Sequence variants of an antibody Fv against a phosphate ABC transporter substrate-binding protein

The target was a bacterial phosphate ABC transporter substrate-binding protein.

Target sequence: MKTAIIIFLSTIMLSTLSSADEYVVISNPKMKDLSTTQIKAIFLKKITVIDSINAVPVNLGAMDPIREKFENKIVEMNFERLKSYWTKEHYIGKRPPVSMQSEESVKTFIKNVEGAIGYINAKNLDNSVKVLYRWSE

Starting Fv, numbered sequentially along each chain: VH: EVQLVQSGAEVKKPGASVKVSCKASGYTFTNFYIHWVRQAPGQGLEWIGYIIVLIRVPTYARKFQGRVTMTADTSTSTVYMELSSLRSEDTAVYYCARSALFRYTGMDYWGQGTLVTVSS VL: DVQVTQSPSSLSASVGDRVTITCRSSQSLDSGDGNGKLSWYLHKPGKAPQLLIYEVSSRASGVPDRFSGSGSGTDFTLTISSLQPEDFATYYCQQSAAVPYTFGQGTKVEIK

Here is the predicted structure of the unmutated complex.
């Protein structure tokens, strides 16, 4: 009985000892709270205006691993599906979100541009931006 | 018409600094990146970095990190690139070029180039 | 860093010839944004570089139809369907998928 409890507690502690990075979807402070469905629609440019504010989605660079994590978690599309989506959307005049090559550039853009929405590693979060969503990988 | 007009040629000694200007006209200055690209004699094109004019945030190639500073003055529609601790290998023609921030079209307009010569 | 390598380094051609220049990237330039981040530039001595093609296959404003770009992943091609006297220049491919942005070594197209 006591040995089985110790083994069970050790198993529980091992299952909670995972190394995970935390990520955030962030916005300009003037943006209202948004659901993950709305964030997805904004990044696919299916929604372009929220409460009379033009939504401005911001990606990290194409080779940034955080971008792939965000796209899988929030946009729910892999690289090949997104490539096909934007190839088709190009023909009707829709352009993908602007890309920034650093998390600092993302934060600075979001702080200064009304309606801007992006994502960063939570370790780089500060008080200049509003958090819309939080997740771990 | 879109124009990028650069400051004139410069001759410098090793260890000095140079600051090249790039004045933009004929378009909405804040809607673009300004890149700096150089070509040393007998060499190809080399990207130095860019500045996002709207937010005044530069990004530099690692090779130039710590020696280069890019700034933007929206009141004069001018970008500056300063390169410090000059060496003979920095002798080159330096170009500024724009690319669209929201509608990517490559570096579609270039300045005329500025020759920087570093010699003892 | 992402390197791009051009082939050939130089070529000789006559007016009217079809010219093909290749660019190979050390990593895929495919993007979730649709088209790959690869551009082609023309450069003549004493002049600024001129953009020909962006996003693999899009012709820049004012660039003649004889210039076309194609490719995906790591392999890209610039084609000049019928070489003109003004096309004798050095051509550069350039990737903008990752910082630092990098140019190929150049391909010099000379008159035969």
């Amino acid at each position: 009985m006591k040995t089985a409890i110790i083994i069970f507690l050790s198993t529980i502690m091992l299952s909670t000892l995972s190394s995970a990075d935390e990520y955030v979807v962030i916005s300009n402070p003037k943006m209202k709270d948004l659901s993950t469905t709305q964030i997805k629609a904004i990044f696919l440019k299916k929604i372009t205006v929220i409460d009379s504010i033009n939504a401005v989605p911001v990606n990290l660079g194409a080779m940034d691993p955080i971008r792939e994590k965000f796209e899988n978690k929030i946009v729910e599309m892999n690289f090949e599906r997104l490539k096909s989506y934007w190839t088709k959307e190009h023909y009707i005049g829709k352009r993908p979100p602007v890309s920034m090559q650093s998390e600092e550039s993302v934060k600075t853009f979001i702080k200064n541009v009304e309606g801007a929405i992006g994502y960063i590693n939570a370790k780089n979060l500060d008080n200049s931006v509003k958090v819309l969503y939080r997740w771990s990988e | 018409e879109v124009q990028l007009v650069q400051s004139g040629a410069e001759v410098k000694k090793p260890g000095a600094s140079v600051k090249v200007s790039c004045k933009a006209s004929g378009y909405t200055f804040t809607n673009f990146y300004i890149h700096w690209v150089r070509q040393a004699p007998g060499q190809g094109l080399e990207w130095i970095g860019y500045i996002i004019v709207l937010i005044r945030v530069p990004t530099y190639a690692r090779k130039f990190q710590g020696r280069v500073t890019m700034t933007a003055d929206t009141s004069t529609s001018t970008v500056y690139m300063e390169l410090s601790s000059l060496r003979s290998e920095d002798t080159a023609v330096y170009y500024c070029a724009r690319s669209a921030l929201f509608r990517y079209t490559g570096m579609d307009y270039w300045g005329q180039g500025t020759l920087v010569t570093v010699s003892s | 860093d992402v390197q791009v390598t051009q082939s050939p380094s130089s070529l000789s051609a006559s007016v009217g010839d079809r010219v093909t220049i290749t660019c190979r990237s050390s990593q895929s330039l495919d993007s979730g944004d649709g088209n790959g981040k690869l551009s082609w530039y023309l450069h003549k001595p004493g002049k600024a570089p001129q953009l020909l093609i962006y996003e693999v296959s899009s012709r820049a404003s004012g660039v003649p139809d004889r210039f076309s770009g194609s490719g995906s992943g790591t392999d890209f091609t610039l084609t000049i369907s019928s070489l003109q006297p003004e096309d004798f220049a050095t051509y550069y491919c350039q990737q903008s998928a990752a910082v630092p942005y990098t140019f190929g070594q150049g391909t010099k197209v000379e008159i035969k």

All structures and outcomes described here were predicted, and none rests on a binding measurement.

Light-chain D30I underperformed the starting design in silico. Asp30, in CDR-L1, had rested against target Phe79 and formed a salt bridge with Lys83. Isoleucine touched both residues but could not pair with the lysine's charge, which probably explained the loss. The starting design remained the baseline.

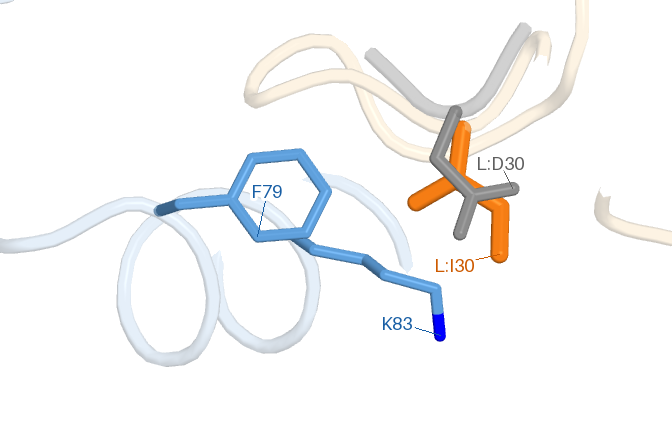
Light-chain D30I, with the old side chain in gray, the new one in orange, and target Phe79 and Lys83 in blue. Only one of the repeated predictions is pictured each time, with dashes for its possible hydrogen bonds; the text goes by what most predictions agree on, which may be fewer bonds.

Heavy-chain V57I+Y104P was predicted to be neutral and was not kept. In CDR-H2, isoleucine met target Thr108 as valine had. In CDR-H3, proline gave up only a marginal contact with target Arg95. Heavy-chain Leu54 gained contact with target Phe109, without net benefit.

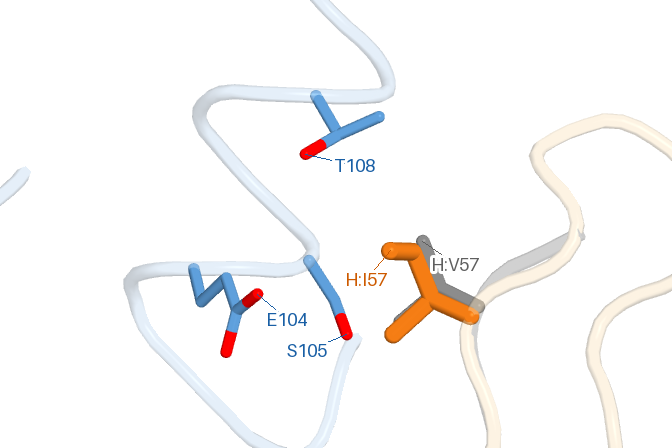
Heavy-chain V57I beside target Glu104, Ser105 and Thr108.

Light-chain A97L outperformed the baseline in silico and replaced it. Ala97, in CDR-L3, had only grazed target Ala62, Met63 and Gln101, whereas leucine settled against Ala62 and Met63. The longer side chain seemed to cover this nonpolar patch better. Elsewhere, light-chain Val2 left target Met63, and heavy-chain Leu54 reached target Phe109.

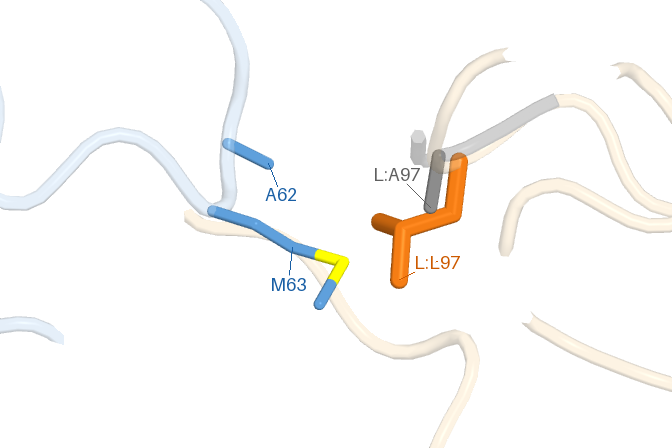
Light-chain A97L beside target Ala62 and Met63.

Heavy-chain V57S was a poorer predicted binder than the new baseline. Valine had sat against target Thr108, but the smaller, polar serine only skimmed Thr108 and Ser105. Heavy-chain Leu54 and Leu101 also lost their respective contacts with target Phe109 and Val98, suggesting that nonpolar bulk at position 57 helped seat the heavy chain.

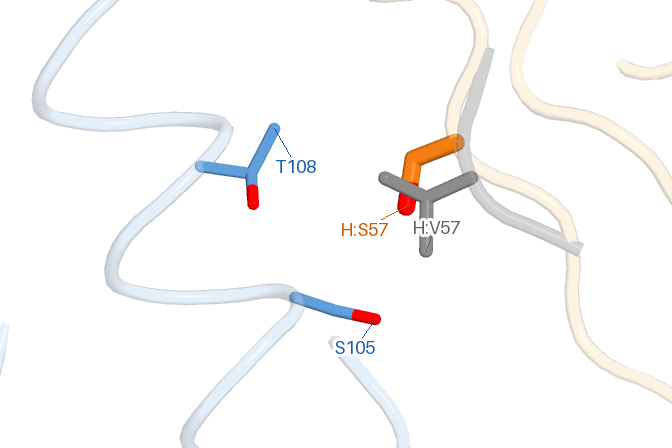
Heavy-chain V57S with target Ser105 and Thr108.

Heavy-chain I52V + light-chain S31D was inferior by the score. Valine preserved the CDR-H2 contact with target Met100. In CDR-L1, Ser31 had lain at the edge of target Ala62, Phe79 and Lys83, while aspartate pressed against Ala62 and made a backbone hydrogen bond to Arg67. These contacts did not explain the decline, and neither change was tested alone.

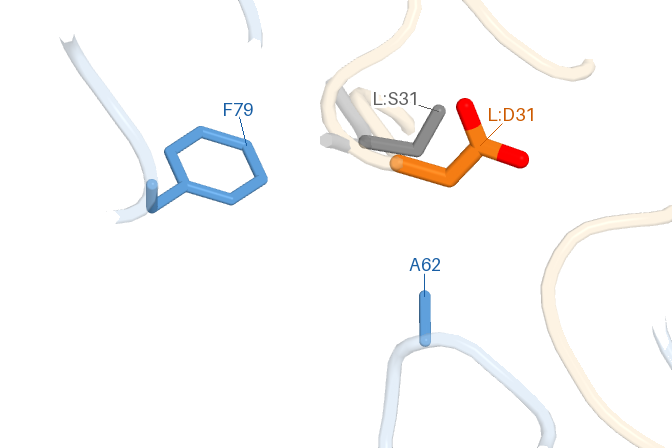
Light-chain S31D near target Ala62 and Phe79.

Light-chain S31T+L97F scored about level with the baseline and was set aside. Threonine made firmer contact with target Ala62 than serine had, and phenylalanine covered target Ala62 and Met63 as leucine did. The patch appeared to accept an aromatic ring, with no evident advantage in this pairing.

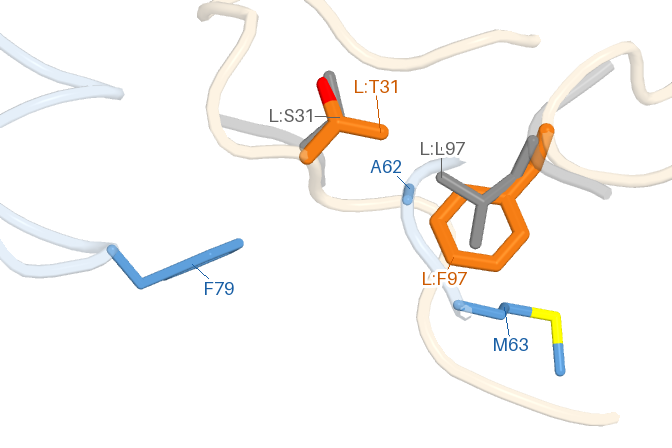
Light-chain S31T+L97F with target Ala62, Met63 and Phe79.

Light-chain D33I was predicted to be strongly deleterious. Asp33, in CDR-L1, had formed a salt bridge with target Arg67 while lying against Pro96. Isoleucine retained Pro96 and added Trp86, but the salt bridge disappeared, as did the contacts of heavy-chain Leu54 and Leu101 with target Phe109 and Val98. Added nonpolar contact apparently could not replace the charge pair.

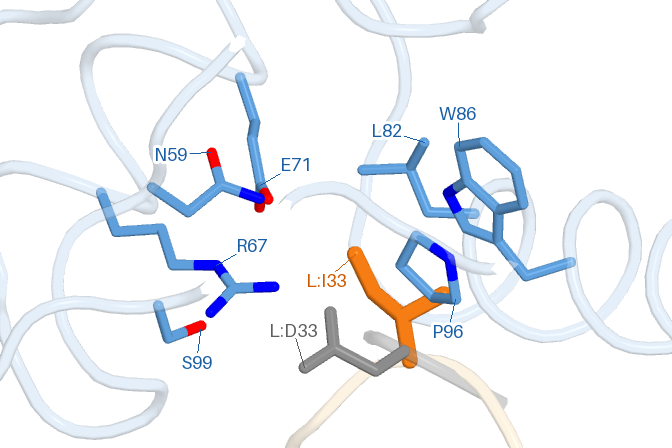
Light-chain D33I among target residues including Arg67, Trp86 and Pro96.

Heavy-chain L54Y + light-chain D30N underperformed by a wide margin in silico. In the baseline, Leu54 of CDR-H2 lay against target Phe109, and Asp30 paired with target Lys83. The mutant could not be placed reliably on the target, so its contacts were unknown. Removal of the negative charge, the bulk of tyrosine, or both may have been responsible.

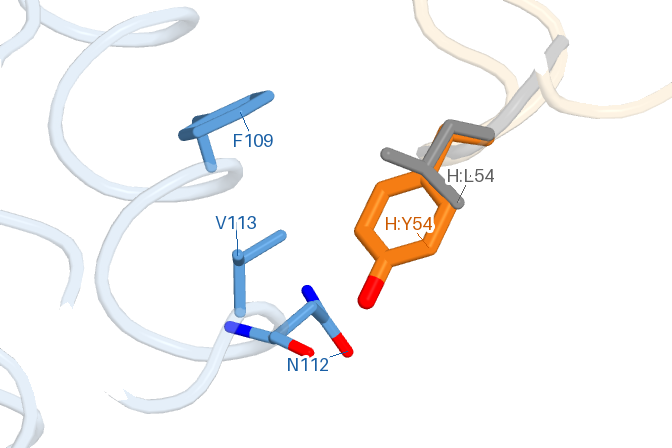
Heavy-chain L54Y, superimposed on the earlier design's pose, with target Phe109, Asn112 and Val113.

Light-chain N35F+E55D was superior by the score, and both changes entered the baseline. Asn35, in CDR-L1, had only brushed target His90 and Arg95, whereas phenylalanine lay against Thr87 and His90 on a target helix. In CDR-L2, shortening Glu55 to aspartate reduced a salt bridge with target Arg95 to a glancing contact. Coverage of the helix by the ring was a plausible source of the gain, although this mutant did not separate the two changes.

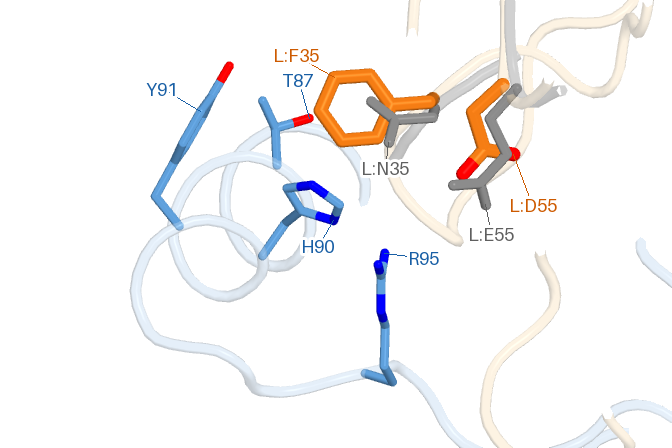
Light-chain N35F+E55D with target Thr87, His90, Tyr91 and Arg95.

Heavy-chain Y104Q + light-chain G32P was a better predicted binder and became the baseline. Tyr104 had held no stable contact, but glutamine made a backbone hydrogen bond to target Arg95 and a hydrogen bond to the backbone of Pro96. In CDR-L1, proline replaced a loosely touching glycine and nestled against target Ala62, Arg67, Phe79 and Leu82, perhaps also stiffening the loop. Either change could have supplied the benefit.

Neighboring contacts shifted too. Heavy-chain Arg103 traded a like-charge approach to target Arg95 for a backbone hydrogen bond, while light-chain Lys37 brought its own positive charge near that arginine. Light-chain Ser58 gained a hydrogen bond to target His90, and heavy-chain Phe102 left target Val98.

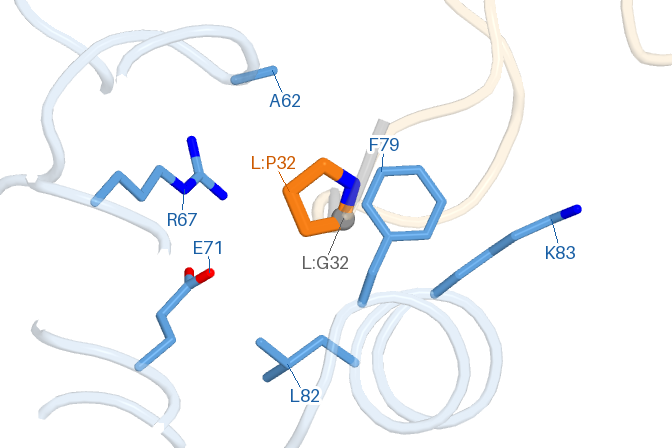
Light-chain G32P among target residues including Ala62, Arg67, Phe79 and Leu82.

Heavy-chain I55L + light-chain G34S was predicted to be deleterious. In CDR-H2, leucine kept the contacts with target Thr108 and Phe109 and added Asn112. In CDR-L1, Gly34 had grazed target Lys83, Trp86 and Thr87, and serine grazed only Lys83. Although heavy-chain Phe102 regained target Val98, heavy-chain Leu54 lost target Phe109 and Val113, and heavy-chain Gln104 lost its bond to target Arg95. Poorer seating of CDR-H2 was one possible cause, but the two changes could not be judged separately.

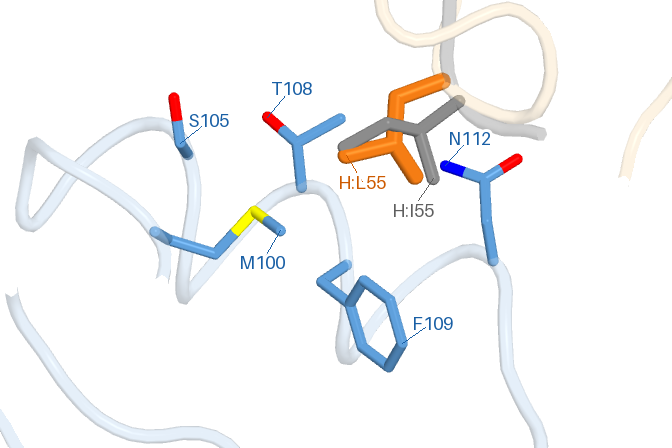
Heavy-chain I55L near target residues including Thr108, Phe109 and Asn112.

Heavy-chain Y33T was neutral in silico and was not adopted. Tyr33, in CDR-H1, had hydrogen-bonded to the backbone of target Ser99 in the starting design, but by this stage it scarcely reached Val98 and Ser99. Threonine made no lasting contact, suggesting that the ring was dispensable here. Light-chain Tyr101 gained a hydrogen bond to target Gln101, while heavy-chain Gln104 lost its bond to target Arg95.

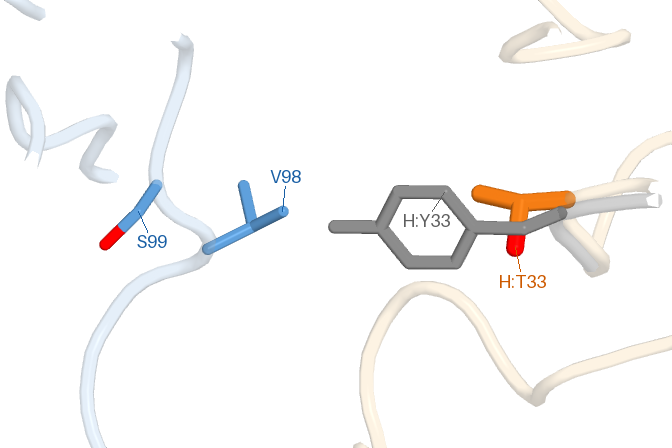
Heavy-chain Y33T beside target Val98 and Ser99.

Heavy-chain V57G + light-chain D33F was a far poorer predicted binder. Glycine abandoned target Thr108, and phenylalanine lay against target Arg67, Pro96 and Pro97 without the aspartate's salt bridge. Heavy-chain Arg103 and Gln104 lost their backbone bonds to target Arg95, and light-chain Pro32 left target Ala62. Single changes at both positions had already been unfavorable, so both may have contributed.

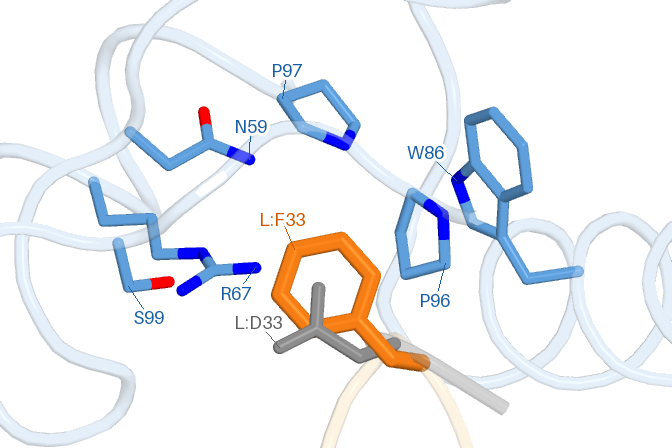
Light-chain D33F among target residues including Arg67, Pro96 and Pro97.

Light-chain L97I was comparable to the baseline by the score, and leucine was retained. Leu97 now contacted target Met63, while isoleucine reached both Ala62 and Met63. Light-chain Gln27 also met target Met63, light-chain Lys37 moved away from target Arg95, and light-chain Ser58 lost its bond to target His90. Nonpolar bulk at position 97 seemed to matter more than exact shape.

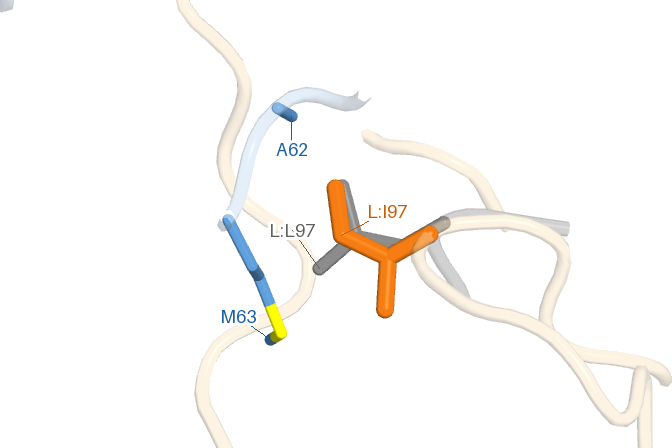
Light-chain L97I beside target Ala62 and Met63.

The light-chain reversion D55E was predicted to be neutral, leaving aspartate in place. In this baseline Asp55 formed a salt bridge with target Arg95, and glutamate did the same, although heavy-chain Gln104 lost its bond to that arginine. The similarity of the two acids supported Phe35 as the source of the earlier light-chain N35F+E55D gain, albeit in a different background.

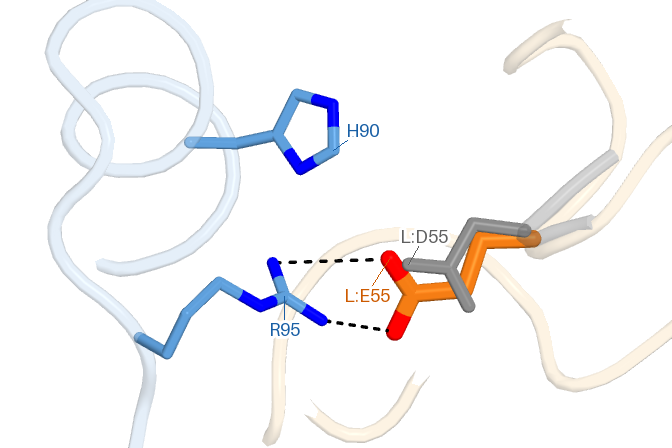
Light-chain D55E with target His90 and Arg95.

The best design combined heavy-chain Y104Q with light-chain G32P+N35F+E55D+A97L. It far outperformed the starting design in silico, and its interface was modelled with confidence.

Final sequence: VH: EVQLVQSGAEVKKPGASVKVSCKASGYTFTNFYIHWVRQAPGQGLEWIGYIIVLIRVPTYARKFQGRVTMTADTSTSTVYMELSSLRSEDTAVYYCARSALFRQTGMDYWGQGTLVTVSS VL: DVQVTQSPSSLSASVGDRVTITCRSSQSLDSPDGFGKLSWYLHKPGKAPQLLIYDVSSRASGVPDRFSGSGSGTDFTLTISSLQPEDFATYYCQQSLAVPYTFGQGTKVEIK

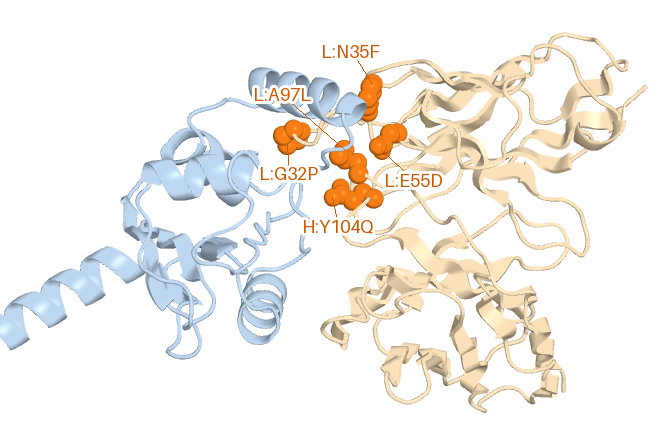
The whole final complex, with the target in pale blue, the binder in pale orange and the side chains that differ from the start as orange spheres.

Overall, the predictions favored acidic light-chain residues facing the target's basic ones: Asp33 opposite Arg67, Asp30 opposite Lys83, and either acid at position 55 opposite Arg95. They also favored a sizeable nonpolar residue at light-chain 97 against target Met63, and probably phenylalanine at light-chain 35 against target Thr87, His90 and Tyr91. Light-chain Pro32 near target Phe79 and Leu82, and heavy-chain Gln104 near target Arg95 and Pro96, were favored as a pair.

The preferred heavy-chain surface was otherwise largely nonpolar, with Ile52, Leu54, Ile55, Val57, Leu101 and Phe102 covering target Val98, Met100, Thr108, Phe109 and Val113. The predictions argued against hydrophobic replacements for light-chain Asp30 and especially Asp33, and against shrinking heavy-chain Val57. Changes at heavy-chain 52, 54 and 55 and light-chain 34 also fared poorly, but were tested only in double mutants.